Biochemist: How does a small helical protein grip a surface where greasy side chains lie among acidic ones, whose charges are costly to bury? The target is a DUF2383 domain-containing protein from Rhodanobacteraceae, and the binder is a 65-residue minibinder.

Target sequence: MALATQPLYNALIRRSIDLQRLCQLAAQQVVEPGLRVVLLENAAALELFVLDLQMELSARGGRPATTGRWRGPLQRRLASWWARGMPLKDTQWIRLLSRREAVLVRHFEEAMALAPIDTAQCLRRLASRLQAIHLDMGMLAGVPH

Starting binder: SLFILHLRRTLQYLEKLVKKSGNKEYLEIYERIKEEYEEIIKNNGSLEEMRELRRKMKAAIRRFQ

A model of the two together, with the target as the first chain:
Amino acid sequence: MALATQPLYNALIRRSIDLQRLCQLAAQQVVEPGLRVVLLENAAALELFVLDLQMELSARGGRPATTGRWRGPLQRRLASWWARGMPLKDTQWIRLLSRREAVLVRHFEEAMALAPIDTAQCLRRLASRLQAIHLDMGMLAGVPH
Amino acid sequence: SLFILHLRRTLQYLEKLVKKSGNKEYLEIYERIKEEYEEIIKNNGSLEEMRELRRKMKAAIRRFQ
């Protein structure tokens, strides 16, 4: 039982780490002070979100991942943009984050569909926290809800 | 300012939730938040005042979850 849930949780954990780090990077790069505030708050919330995911897996006897999934490729693509002197504008950061959040929400939904009922209920509670962050980001991006 | 647009959009979303609910108590909460928003915009309120208003808006939205 615990072994069957470890790959499921770790796929989500690694993707959540990637998002948290991207949000932290965006917070460092955006120009508008109000946007920096929001992104730092979201990065902190995502950090706690990752920790809670890791703790849930540990409670089930699994070993949680501690590193992201796409550490090199995304970071290298962003570095390439910086080297060409073409940093992302504030709106481009917000749209990128919103898109990556939507992808992660979809992965949670897929995981809940595959998981046993008790695990799916836990994932649903965590997914609602992610959806709250995504709603807030959508309002920054101007996406209708 | 994208942050001010964020506040306006968040207020509009809260308005939609409140009107859909038909709840008089939530309508009163919304009206107070709207008044605070209008006052902050009128007086060119500080970033800290706007952050606090955003926090209130998010707390109000959470009541519907």

Structural biologist: Every structure and binding effect we discuss is inferred by computation, not observed in an experiment. The binder's first and third helices lie against a mostly helical site, where target L35, V38, M139 and L140 mingle with E32, E41 and D136. Mutations are always in the binder, and the partners they touch belong to the target.

Biochemist: Take F3L+H6L+T10Q+L14I, in helix 1. F3 touches target G34 and V38, with a backbone hydrogen bond to E32. H6 bonds to D136 and meets L140, T10 rests on M139, and L14 has no steady partner.

Structural biologist: This mutant is predicted to stabilize the complex and becomes the parent sequence, on which new mutations are made. L6 nestles among V38, D136, M139 and L140, while Q10 takes over hydrogen bonding to D136. L3 keeps only G34, and I14 stays off the interface. Adding nonpolar packing while still satisfying the aspartate may explain the gain, though no mutation earns individual credit.

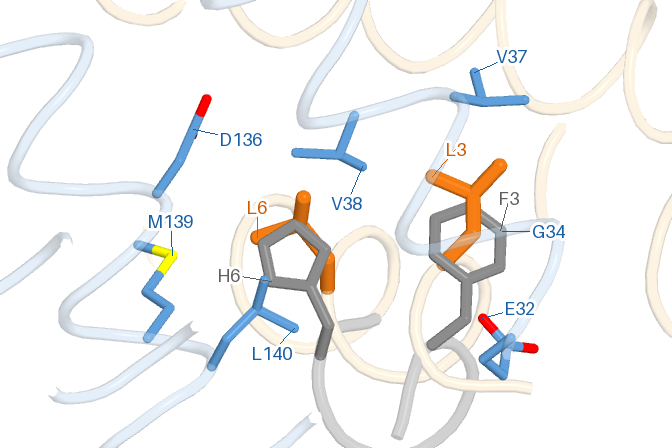
H6L and F3L near target G34, V38, D136, M139 and L140, with old side chains gray, new ones orange and target residues blue. These views use one predicted model apiece and draw its polar contacts as dashes; a bond that most other predictions lack is treated as absent in the text.

Biochemist: What about L2F? That leucine, at the start of helix 1, lies against target E32 and L35.

Structural biologist: Phenylalanine is predicted to stabilize the complex, and it is carried forward. It keeps those partners, reaches D90, T91, I94 and L140, and makes a backbone hydrogen bond to E32. The larger ring probably fills a hollow that leucine leaves partly empty.

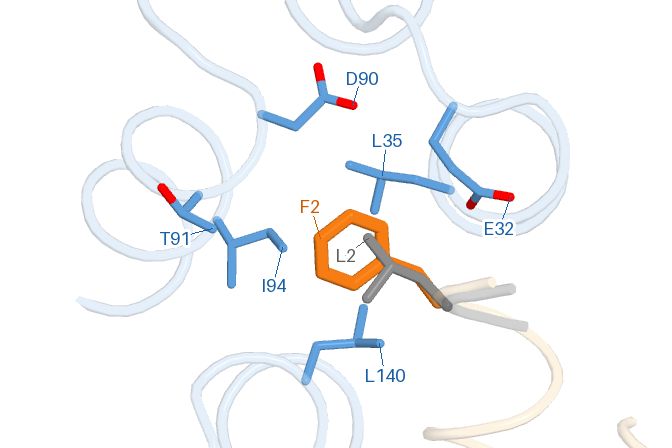
L2F among target E32, L35, D90, T91, I94 and L140.

Biochemist: And F2L+L6H+Q10Y+K16T? F2 occupies that hollow, L6 covers the patch around target V38 and L140, Q10 bonds to D136, and K16 has no steady contact.

Structural biologist: Together they are predicted to destabilize the complex greatly, so the parent sequence stays. L2 retreats to E32 and L35, while H6 and Y10 both hydrogen-bond to D136. Those bonds apparently cannot make up for losing the ring at position 2.

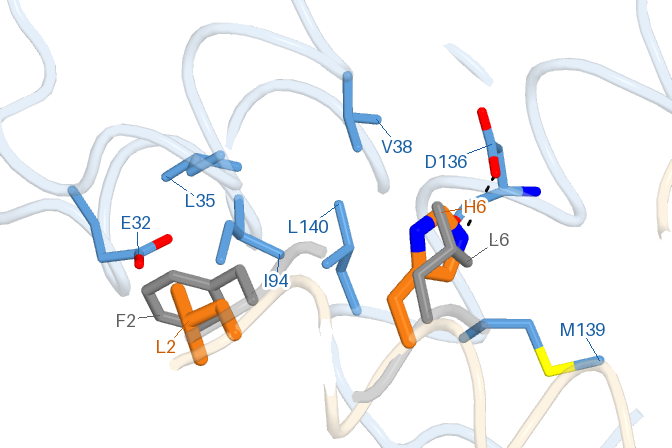
F2L and L6H near target L35, V38, I94, D136 and L140.

Biochemist: Q12E puts a charge on helix 1, where the glutamine has no lasting target contact.

Structural biologist: Predicted stability is essentially unchanged, and Q12 stays. The glutamate finds no partner either, which probably explains the indifference.

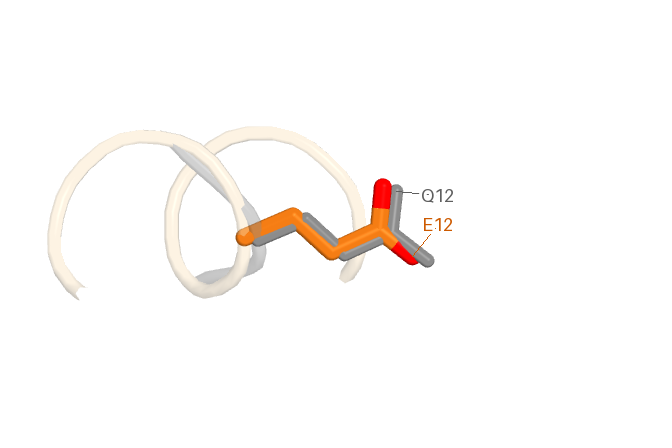
Q12E, with no target residue close enough to draw.

Biochemist: Consider S1H+F2H+L6N+R51N. Terminal S1 grazes target E32, F2 and L6 sit in their largely nonpolar surroundings, and R51 in helix 3 touches V37 and pairs with E41.

Structural biologist: That set is predicted to strongly destabilize the complex and is dropped. H2 hydrogen-bonds to E32 and T91, and N6 to D136, but they lose L35 and V38 respectively. H1 still only brushes E32, and N51 keeps V37 without the salt bridge. Polar groups must shed water to form such bonds, so they may be poor replacements for hydrophobic packing here.

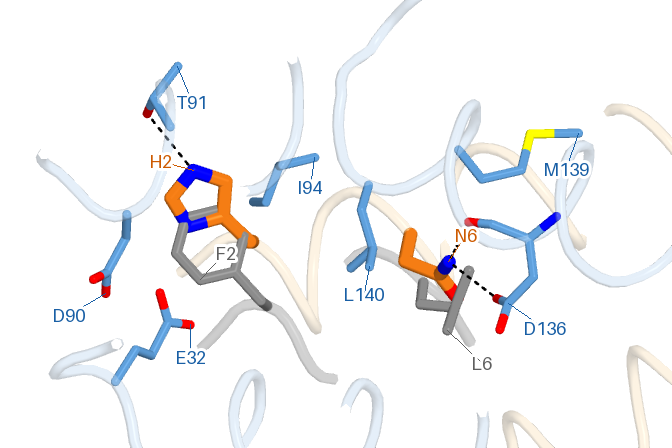
F2H and L6N near target E32, T91, I94, D136 and M139.

Biochemist: What does Q10H do? The glutamine bonds to target D136 and leans on M139.

Structural biologist: It is predicted to leave the complex about as stable as before, so Q10 remains. Histidine engages both partners in the same way, suggesting that either side chain can do this job.

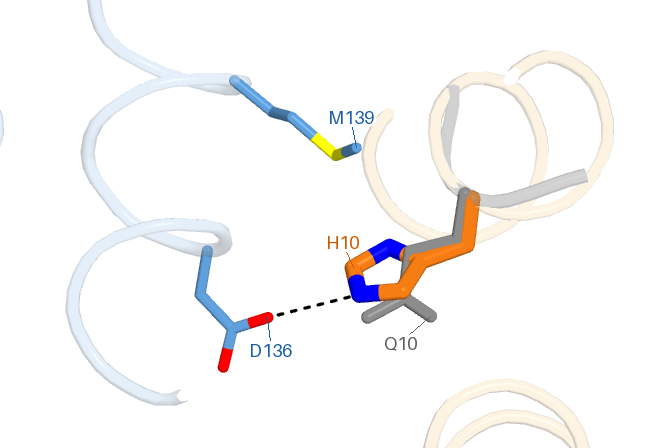
Q10H beside target D136 and M139.

Biochemist: In helix 3, R51V+R54Y replaces two arginines. R51 meets target V37 and E41. R54 lies on V38, hydrogen-bonds to N42 and forms salt bridges with E41 and D136.

Structural biologist: The pair is predicted to stabilize the complex and joins the parent sequence. V51 keeps V37, while Y54 covers V38 and hydrogen-bonds to D136. Elsewhere, binder L5 reaches target L140, and binder K58 bonds to the backbone of A132. The arginines may be dispensable because binder R55 and K58 pair with E41 and D136 in this mutant.

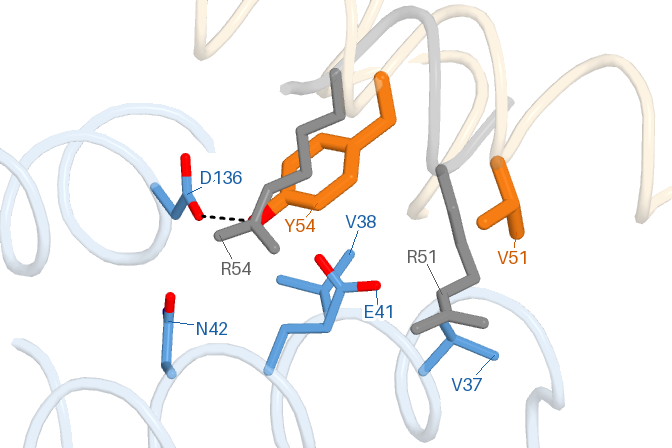
R54Y and R51V near target V37, V38, E41, N42 and D136.

Biochemist: How does F2L+L6H+Q10T+Y54R fare? F2 reaches toward target I94, L6 and Y54 both touch V38, and Q10 and Y54 bond to D136.

Structural biologist: Restoring these starting residues is predicted to destabilize the complex severely, and none is kept. L2 lies against T91 alone, H6 loses V38, and T10 scarcely reaches M139. R54 regains its salt bridges, but they seem not to repay the lost packing.

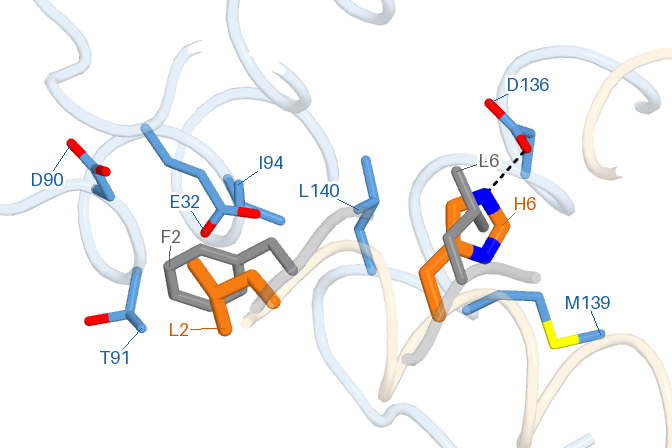
F2L and L6H near target E32, T91, I94, D136 and M139.

Biochemist: And L6M+R9M+Q10N+Y54F? L6, R9 and Q10 all touch target M139, R9 also bonding to its backbone, while Q10 and Y54 bond to D136.

Structural biologist: A large destabilization of the complex is predicted, so the parent sequence stands. M6 and N10 lose M139, although N10 still bonds to D136. M9 gives up the backbone bond, and F54, lacking a hydroxyl, leaves D136 and lies against V38 and E41. The likely cost is a looser fit around M139 and D136, but I cannot apportion it.

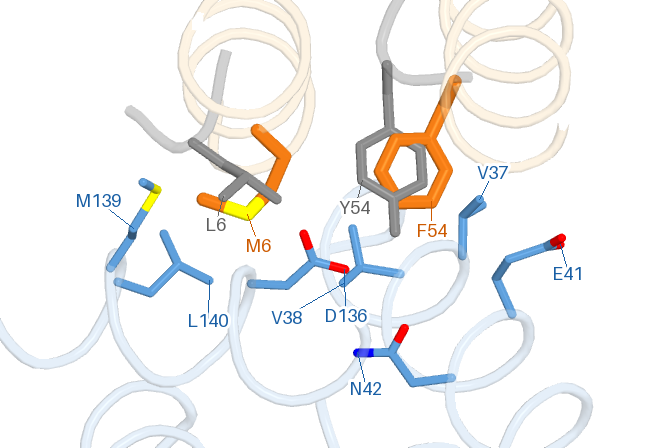
L6M and Y54F near target V38, E41, D136, M139 and L140.

Biochemist: Next is L3M+K16A+L47A+R55Y. L3 touches target G34, K16 now bonds to the backbone of H145, and in helix 3, L47 rests on P33 while R55 pairs with E41.

Structural biologist: This mutant is predicted to markedly destabilize the complex and is set aside. M3 spreads across E32, G34, L35 and V38, but A16 loses H145, A47 hardly reaches the target, and Y55 offers E41 a hydrogen bond in place of a salt bridge. Those losses plausibly outweigh the methionine's added contacts.

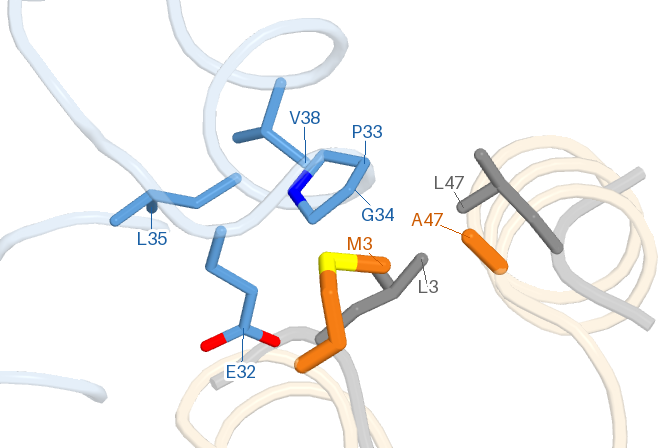
L3M and L47A near target E32, P33, G34, L35 and V38.

Biochemist: What of L3E+V51I? The leucine sits on target G34 and the valine on V37.

Structural biologist: They are predicted to destabilize the complex greatly and are not adopted. The binder cannot be placed reliably, so there are no new contacts to interpret. Repulsion between binder E3 and target E32 is only a guess.

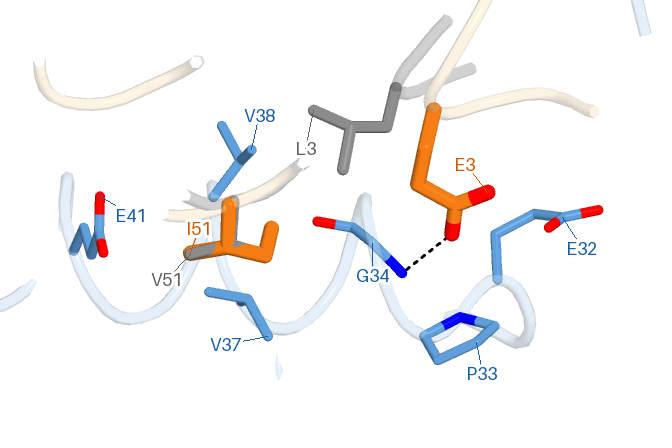
L3E and V51I with target E32, G34, V37 and E41.

Biochemist: Suppose we take L6F alone, where leucine fits among target V38, D136, M139 and L140.

Structural biologist: The ring is predicted to strongly destabilize the complex, so L6 stays. F6 has the same partners, but binder F2 loses D90, T91 and its backbone bond to E32, and picks up V143. Extra bulk at position 6 seems to push the neighboring ring out of its seat.

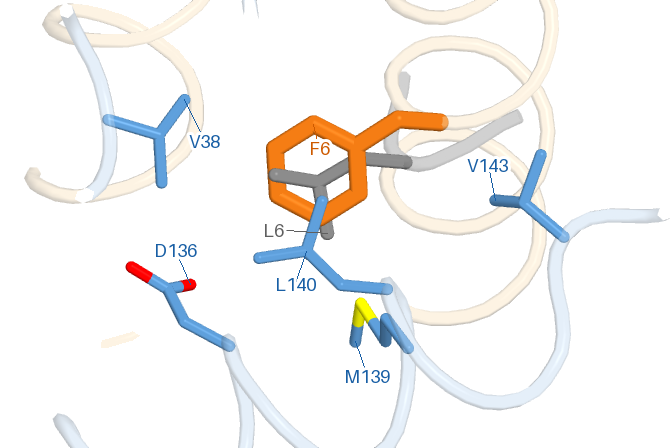
L6F among target V38, D136, M139, L140 and V143.

Biochemist: How about L3M+Y54R? L3 touches target G34, and Y54 covers V38 while bonding to D136.

Structural biologist: The combination is predicted to destabilize the complex and is left behind. M3 touches only G34 this time, and R54 forms salt bridges with E41 and D136. Binder L5 and K58 lose L140 and A132 respectively, contacts that appear with R51V+R54Y, so tyrosine may help seat both helices.

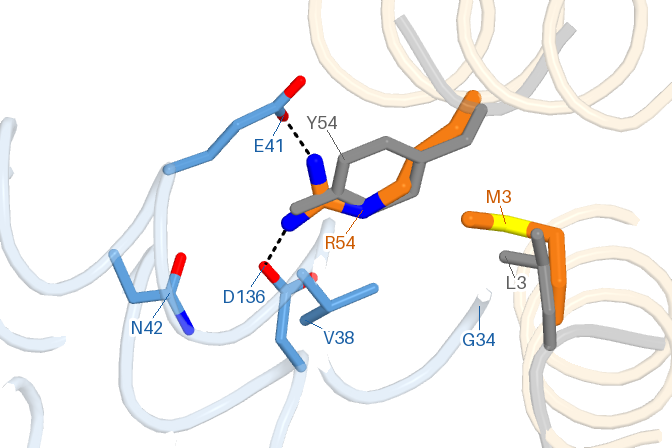
Y54R and L3M near target G34, V38, E41 and D136.

Biochemist: Take F2M+L5E+Y54F+R55F. F2 fills its hollow, L5 lies on target L140, Y54 bonds to D136, and R55 pairs with E41.

Structural biologist: The complex is predicted to be severely destabilized, and the parent sequence is retained. No trustworthy arrangement emerges, so contacts cannot explain it. Chemically, the mutant removes partners for the target's acids while adding a negative charge, which could contribute.

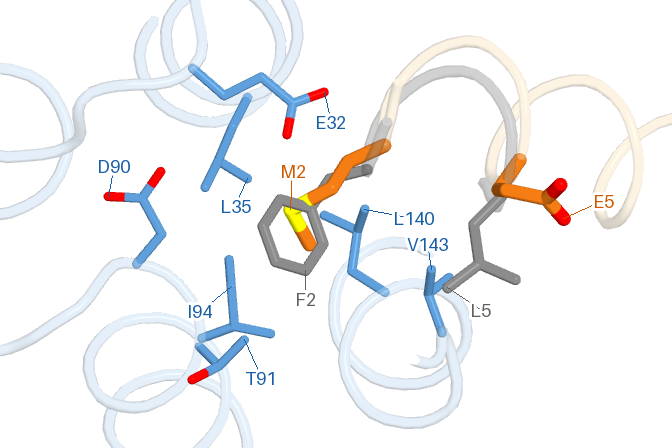
F2M and L5E with target E32, L35, D90, I94 and L140.

Biochemist: What happens with F2Y+R55K? F2 touches target T91 among others, with its backbone bonded to E32, and R55 both lies against E41 and pairs with its charge.

Structural biologist: These mutations are predicted to destabilize the complex, and neither is kept. Y2 stays in the hollow but loses T91 and the backbone bond. K55 keeps the salt bridge without the packing. From this mutant alone, either could be responsible.

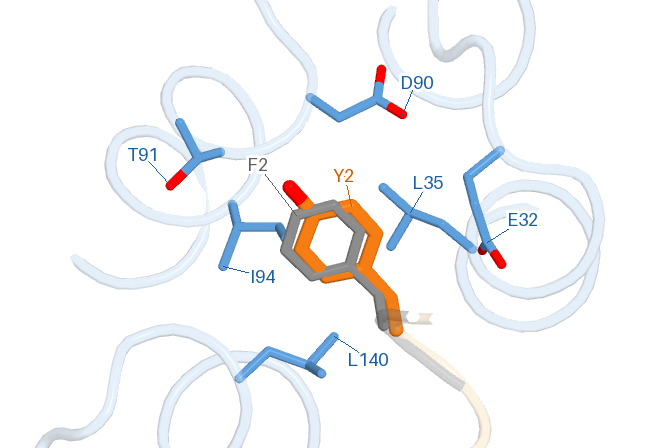
F2Y among target E32, L35, D90, T91, I94 and L140.

Biochemist: And R55K by itself, opposite that same target E41?

Structural biologist: Lysine alone is predicted to destabilize the complex, so R55 stays. Again the salt bridge survives and the packing goes. Arginine's broad guanidinium group probably supplies fit as well as charge, and its removal could account for the preceding result.

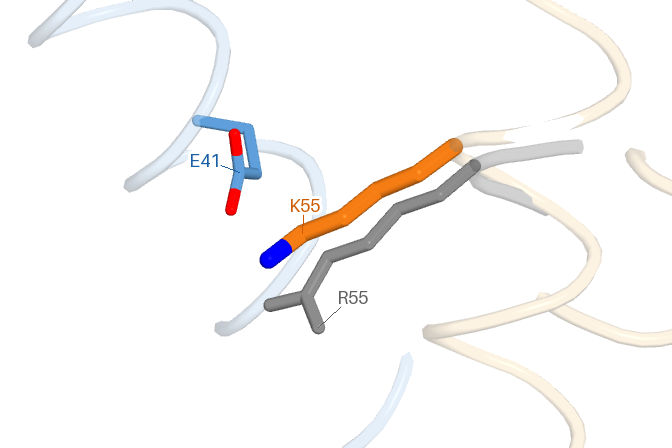
R55K beside target E41.

Biochemist: Consider F2Y+Q10F+I41V+R62A. F2 sits in the hollow and Q10 meets target D136 and M139, while binder I41 in helix 2 and R62 in helix 3 have no steady partners.

Structural biologist: No appreciable change in the complex's stability is predicted, and the parent sequence stays. Y2 again loses T91 and the backbone bond. F10 gives up hydrogen bonding but lies across L135, D136 and M139. Either tyrosine costs little or the other mutations offset it.

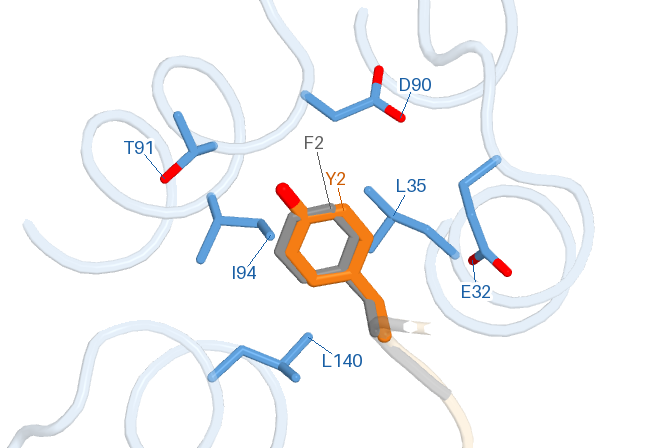
F2Y near target E32, L35, D90, T91, I94 and L140.

Biochemist: Which sequence comes out best overall?

Structural biologist: The one carrying L2F+F3L+H6L+T10Q+L14I+R51V+R54Y. Relative to the start, these mutations are predicted to stabilize the complex greatly, and the interface is modelled with confidence.

Final binder: SFLILLLRRQLQYIEKLVKKSGNKEYLEIYERIKEEYEEIIKNNGSLEEMVELYRKMKAAIRRFQ

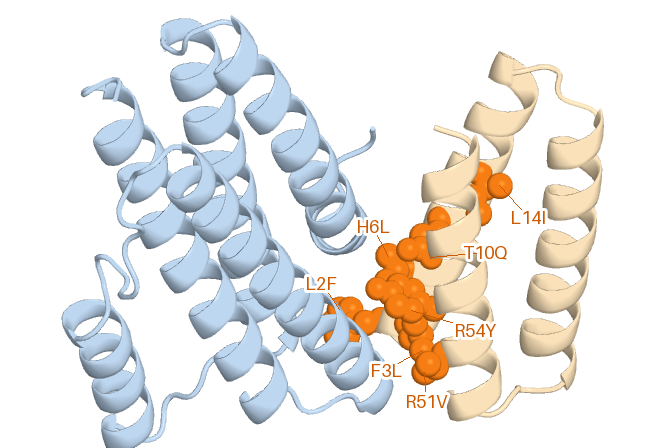
The whole final complex, with the target pale blue, the binder pale orange and side chains that differ from the start as orange spheres.

Biochemist: So what does this target want from a binder?

Structural biologist: The predictions favor closely fitted hydrophobic packing, with polar partners for the nearby acids. On binder helix 1, that means phenylalanine at position 2, reaching target L35, T91 and I94, and leucine at position 6, against V38, M139 and L140. On helix 3, they favor arginine over lysine at position 55, facing E41. Single mutations support each of these choices.

Evidence from combined mutations points to tyrosine at position 54, covering V38 while bonding to D136, with leucine at 3 and valine at 51. Binder R9 and K58 add polar links to the backbone of M139 and to D136. Position 10 accepts glutamine or histidine, and possibly phenylalanine, while position 12, off the interface, tolerates glutamate.

The predictions argue against crowding position 6 with phenylalanine, shrinking position 2 or putting histidine there, and, less certainly, placing polar residues at 6 or acids at 3 and 5. At this site, extra hydrogen bonds and salt bridges do not appear to repay the loss of well-fitted packing.